# Mutating a minibinder against a HAD family phosphatase

The target was a HAD family phosphatase from Alphaproteobacteria.

Target sequence: MFSAIIFDCDGVLVNSESIHLALELDHLAALGLTYDRTEYVHRVKGRSWPDFLSILSGDHEAAFGTPLPEHFSGELSGAVWQAFESRLAAMDGAAALLDSISYPLAVASSSGHQTLRKKLEMTALLDFFDPHVVSSDHVENAKPAPDIFLHAAERLGVAPDRCLVIEDSVNGVLGARAAGMVAWGYTGDAKGEASLPARLKEAGAADVFAHHDEIRQQLGQER

Starting minibinder sequence: SKEKSRSSQDDDFFFEAKDLFKKVLKKNGLGGLPKETVSSLFVKQIIKFNGDFEKLIEYFKELLQ

Backbone model:
């Protein structure tokens, strides 16, 4: 039985990661570079912007004998910005899930505070969480350190072993487990990362779900 | 440790750069431009700096000093 639920934001509540990934792959495909989504994510995850561009430029050189076109970075960045203004949306079933929960809720995100609040405003999810909106600005150490989850539990006034964390990343699950919390994995139904469910379980997720309706159903059984 | 997903880090830069750009427009008497015009002008700045948001943010901060 849980007394609170703490949600990650990007890729769990809002489709920001899908927007980035889709546009990256589309722009690369227009250059003739086709990637397996899982391999692509693994190659570029956690990279600085210069390292990211260096990796892709190396791929372009290997395939075509030239580095990435000089305008690639600006064109991609502009496209992502435009997509955020027009297409940032709640993940399917997220609002229905949040509306169904009677436990206290928090969001714990790697985004900075103003960015996190803006994303939640743009997708009409902020009111489910405010004032329990915890960002990277509130803690010293990022996931997989437990800091952000412990801070969220403190704000909620709930013991860590009574908290459930919903996460879509290995680092997030590791952070939740380091905080002494139960973690459930969320993969989204269209991510295309075949190894992700197994990796989330290996990191310590007690269960893994592809859609928020499944989480809502599971929480109904836990009541 | 400061390990974030790359997309989360990019989003922080987007929103910071946009907020600064709006302030630059306001300082130059252009605070009343339509939303679509502000967005189009902001995209032009992103392209001009080739997506280097750290340099873009630094540039906007200098214009606001």

Nothing here was measured: every structure and every effect on binding is a computed prediction.

Round 1. The starting design was the first reference. Ser7Asp put a negative charge in the binder's first helix, where the serine had rested against the target's His20. Predicted binding was far weaker. The variant could not be placed reliably on the target, so its contacts are unknown, though repulsion from the target's nearby Asp10 and Glu17 is a possible cause.

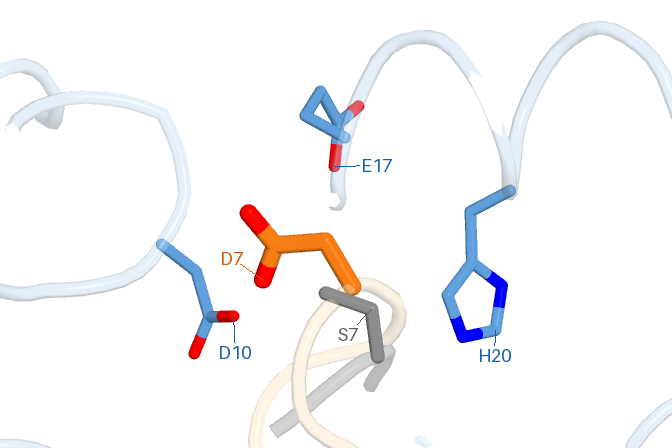
Ser7Asp beside target Asp10, Glu17 and His20, with the old side chain in gray, the new one in orange and target residues in blue. The close-ups each come from a single predicted structure, whose polar contacts are dashed; the text goes by what most predictions agree on, which may be fewer bonds.

Round 2. Ile46Thr changed a second-helix residue that lay against the target's Ser77, Gly78 and Trp81. The calculation strongly disfavored it and produced no trustworthy bound arrangement. Threonine is smaller and more polar than isoleucine, so it may have covered this stretch of target helix poorly.

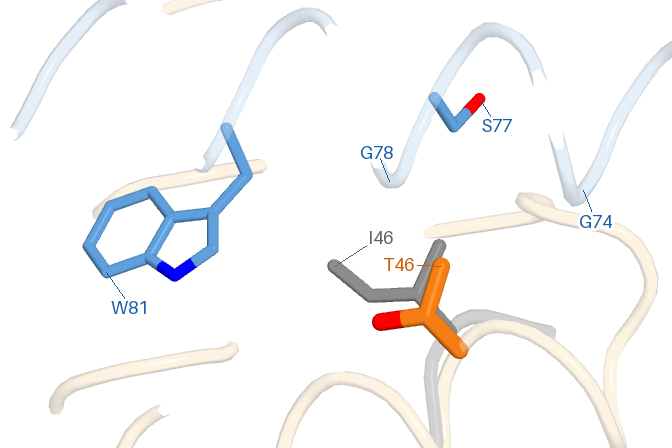
Ile46Thr, laid onto the earlier design's pose, with target Gly74, Ser77, Gly78 and Trp81.

Round 3. Phe15Trp enlarged a first-helix ring that sat among the target's Phe84, Thr115, Lys118, Lys119 and Met122. Predicted affinity was lower. The binding mode was too uncertain to interpret, but the bulkier indole may not have fitted a space that accommodated phenylalanine.

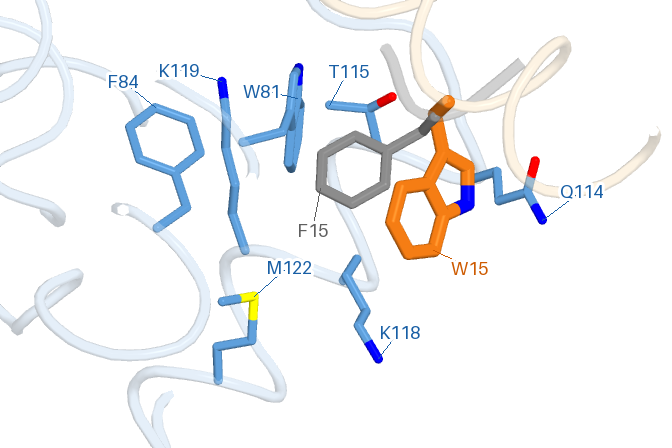
Phe15Trp among target Trp81, Phe84, Thr115, Lys118, Lys119 and Met122.

Round 4. Asp10Met replaced an acid in the binder's first helix that had packed against the target's His20. The modelled interface improved greatly, and this variant became the reference. Met10 kept the His20 contact and also reached the target's Trp49 and Ser77. Elsewhere, binder Phe15 gained packing with target Trp81, while binder Asp12 lost it with target Ser111. A flexible, nonpolar chain probably suited these partly aromatic surroundings better than a carboxylate, which is costly to remove from water.

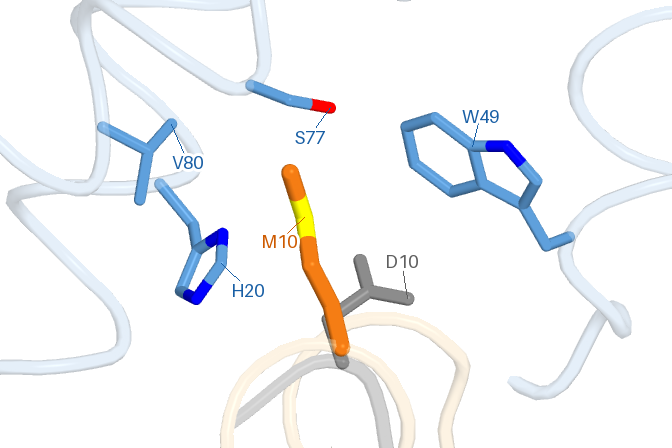
Asp10Met with target His20, Trp49, Ser77 and Val80.

Round 5. Arg6Tyr altered a first-helix residue that formed a salt bridge with the target's Glu24, hydrogen-bonded to the backbone of its Val44, and leaned on its Val44, Trp49 and Phe52. Predicted binding was about the same, so the reference stood. Tyrosine retained that packing and a main-chain hydrogen bond to target Arg47. It also touched and hydrogen-bonded to Glu24, perhaps making up for the lost salt bridge and Val44 bond.

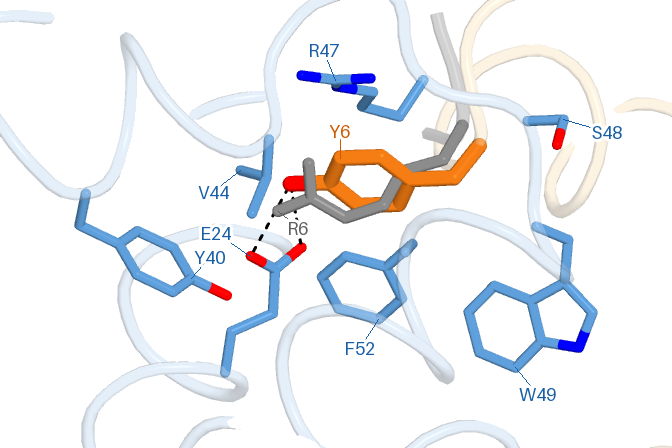
Arg6Tyr with target Glu24, Val44, Arg47, Trp49 and Phe52.

Round 6. Asp11Ile removed a first-helix carboxylate that sat close to the like charge of the target's Asp10, hydrogen-bonded to its His20 and formed a salt bridge with its Lys119. The mutation was computed to be highly unfavorable. Isoleucine packed against target Ser16, Phe84 and Lys119 but could make neither polar interaction, and several neighboring contacts shifted. Those interactions apparently mattered more than any relief from repulsion.

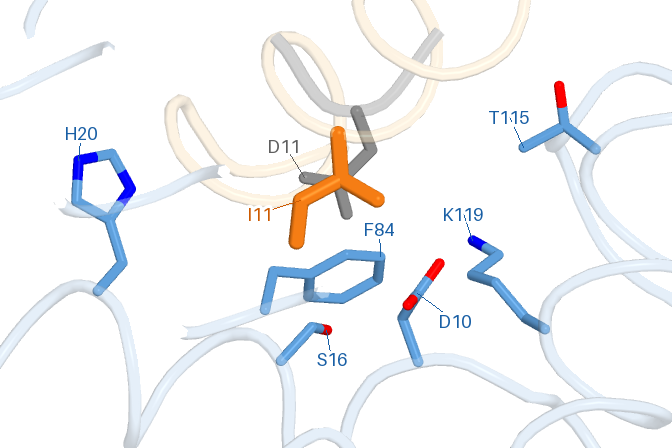
Asp11Ile with target Asp10, Ser16, His20, Phe84 and Lys119.

Round 7. Ser39Asn lengthened a second-helix side chain that hydrogen-bonded to the target's Glu85. Predicted affinity hardly moved, and the mutation was not kept. Asparagine preserved the bond and added packing against Glu85, which also gained a salt bridge with binder Lys35. The contacts do not explain why these additions brought no benefit.

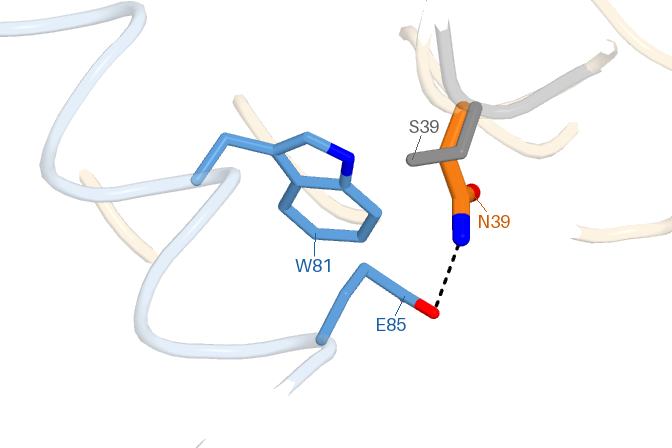
Ser39Asn beside target Trp81 and Glu85.

Round 8. Ser8Thr added a methyl group to a first-helix residue that only grazed the target's loop residues Ser110 and Ser111. The calculation favored it, and it joined Asp10Met in the reference. Thr8 settled against Ser110, and binder Lys4, Ser5 and Arg6 gained contacts with target Ser136, Gly46 and Glu24, respectively. Farther away, binder Ile46 lost touch with target Trp81, and binder Asn50 lost a hydrogen bond to target Ser73. The extra bulk may have helped seat the binder's N-terminal end against the target's loops.

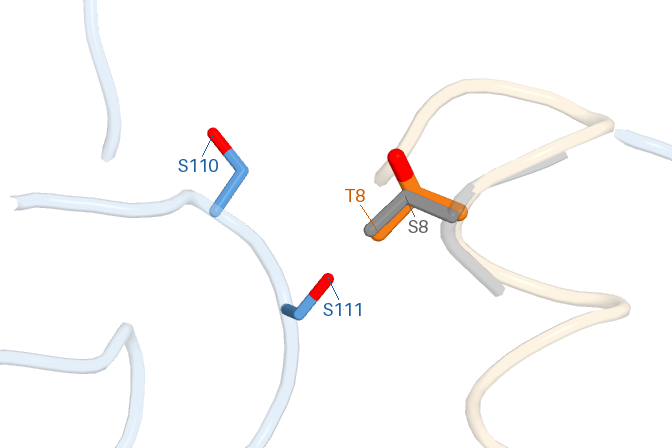
Ser8Thr next to target Ser110 and Ser111.

Round 9. Asp11Glu extended the binder acid that engaged the target's His20, Phe84 and Lys119 by one carbon. The calculation showed no real preference, and aspartate stayed. Glutamate maintained the His20 hydrogen bond and the Lys119 salt bridge, still near target Asp10, although binder Thr8 lost its packing on target Ser110. Charge seemed to matter more here than exact length.

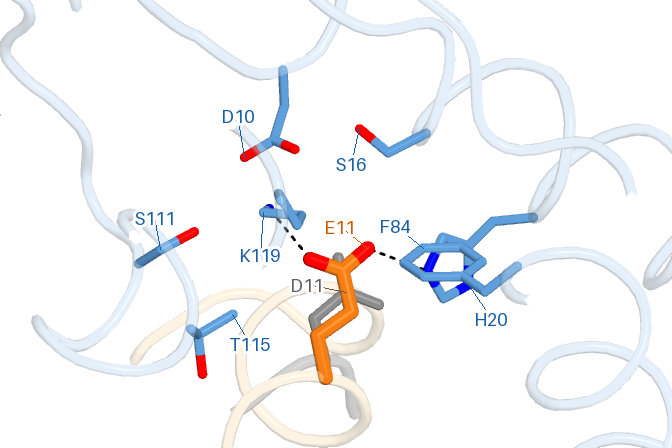
Asp11Glu with target Asp10, His20, Phe84 and Lys119.

Round 10. Phe14Leu put a smaller, branched side chain in place of a first-helix ring that lay on the target's Ser77, Val80 and Trp81. Predicted binding was stronger, and the mutation was carried into the reference. Leucine touched the same residues. Binder Gln9, Met10 and Asp19 picked up packing with target Trp49, Leu76 and Gln114, respectively, while binder Ile46 lost it with Ser77. Leucine plausibly covered the same patch while letting the rest of the helix fit more closely.

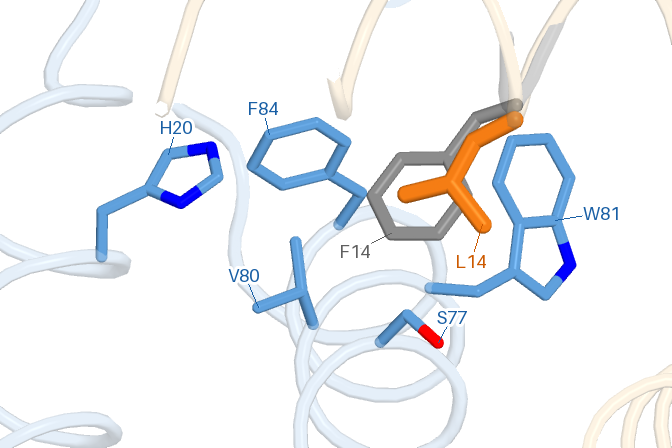
Phe14Leu with target Ser77, Val80 and Trp81.

Round 11. Asp11Met placed a flexible, uncharged chain where the binder's aspartate had bonded to the target's His20 and Lys119. The modelled interface deteriorated. Methionine lay against target Trp81 and Phe84 instead. Binder Met10 and Leu14 each lost some packing, though Ile46 regained some. As with isoleucine at position 11, nonpolar contact seemed unable to replace the hydrogen bond and salt bridge.

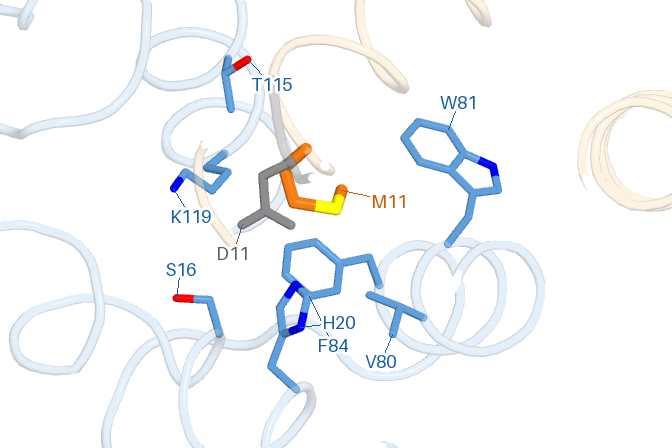
Asp11Met with target His20, Trp81, Phe84 and Lys119.

Round 12. Glu3Asn shortened and neutralized a residue in the binder's N-terminal loop that rested on the target's Ser48. Predicted affinity was essentially unchanged, and the reference was retained. Asparagine merely brushed target Ala142, Lys143 and Pro144, suggesting that the Ser48 contact had contributed little.

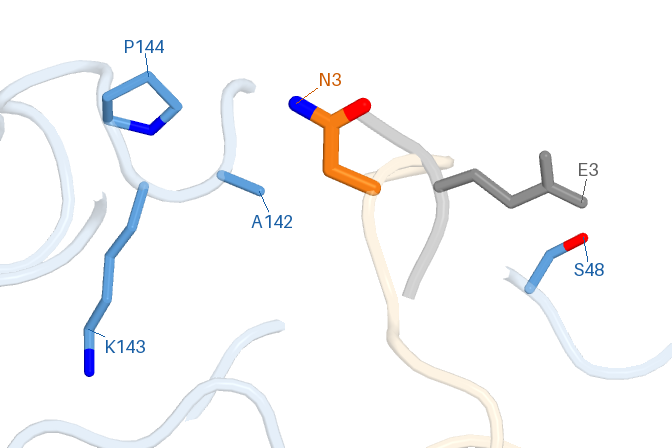
Glu3Asn with target Ser48, Ala142, Lys143 and Pro144.

Round 13. Asp12Asn took the charge off a first-helix residue that hydrogen-bonded to the target's Thr115 and to the backbone of its Gly112. The mutation was computed to be roughly neutral and was left out. Asparagine made both bonds as well, so this position probably relied on hydrogen bonding more than on charge.

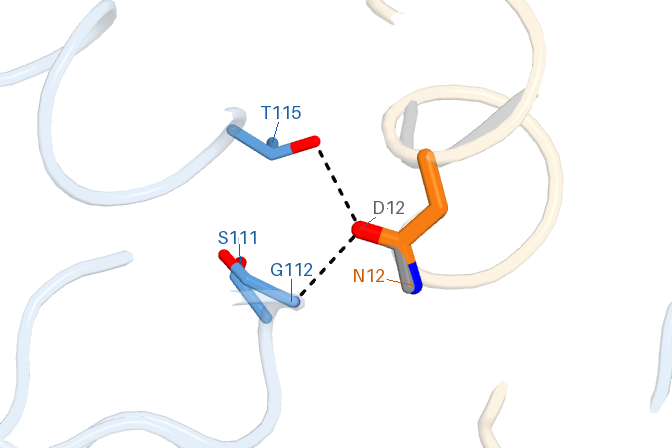
Asp12Asn beside target Ser111, Gly112 and Thr115.

Round 14. Asn50Gln lengthened a binder loop residue that, in the current reference, made only glancing contact with the target's Glu70, His71, Ser73 and Gly74. Predicted binding stayed about level, and asparagine remained. Glutamine skimmed much the same surface, as might be expected at the rim of an interface.

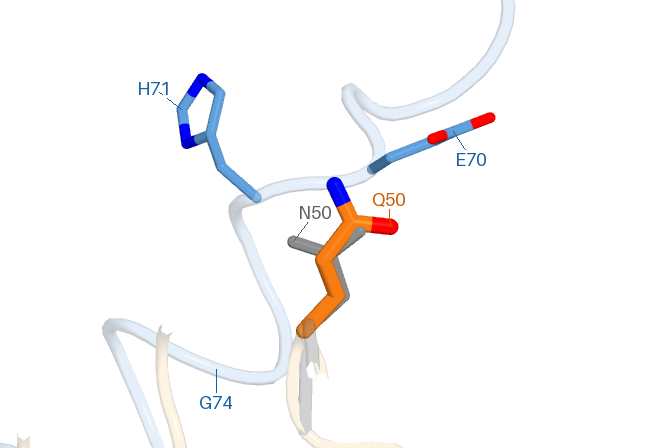
Asn50Gln near target Glu70, His71 and Gly74.

Round 15. Phe15Ser swapped a small polar group for the binder ring that now touched the target's Trp81, Phe84, Thr115, Lys118, Lys119 and Met122. It was disfavored by the calculation, and the reference held. Serine reached only Thr115, and a new hydrogen bond from binder Ser39 to target Trp81 evidently did not compensate. Together with the tryptophan result, this suggested a pocket well matched to the size of phenylalanine.

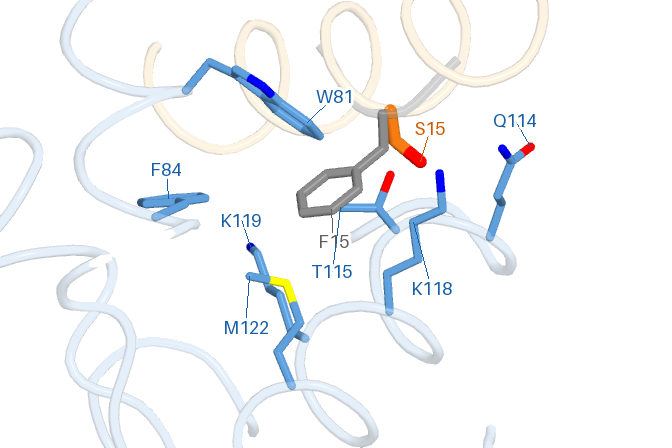
Phe15Ser among target Trp81, Phe84, Thr115, Lys118, Lys119 and Met122.

The best design overall was the reference from round 10, carrying Ser8Thr, Asp10Met and Phe14Leu. Its predicted binding was far stronger than that of the starting design, and its interface was modelled with confidence.

Final sequence: SKEKSRSTQMDDFLFEAKDLFKKVLKKNGLGGLPKETVSSLFVKQIIKFNGDFEKLIEYFKELLQ

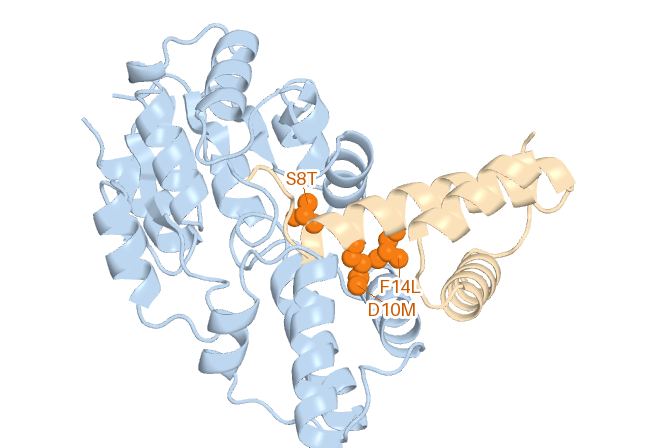
The whole final complex, with the target in pale blue, the binder in pale orange and the side chains that differ from the start as orange spheres.

Against this target, the predictions favored a binder whose first helix carried most of the interface, using nonpolar side chains of well-matched size. That meant methionine at position 10, reaching the target's His20, Trp49 and Val80, and leucine in preference to phenylalanine at 14, against its Val80 and Trp81. Phenylalanine suited position 15, beside target Phe84 and Met122, and threonine suited position 8, against target Ser110. In the second helix, isoleucine was much preferred to threonine at 46.

Among the polar positions, the calculation favored an acid at binder position 11, either aspartate or glutamate, to engage the target's His20 and Lys119. Position 6 accepted arginine or tyrosine, both able to combine packing with a bond to target Glu24. Positions 12 and 39 tolerated substitutes that preserved their hydrogen bonds, and loop positions 3 and 50 were indifferent to the changes tried. The predictions argued against aspartate at 7 or 10, a nonpolar residue at 11, a smaller polar one at 46, and either a bulkier ring or a small polar side chain at 15.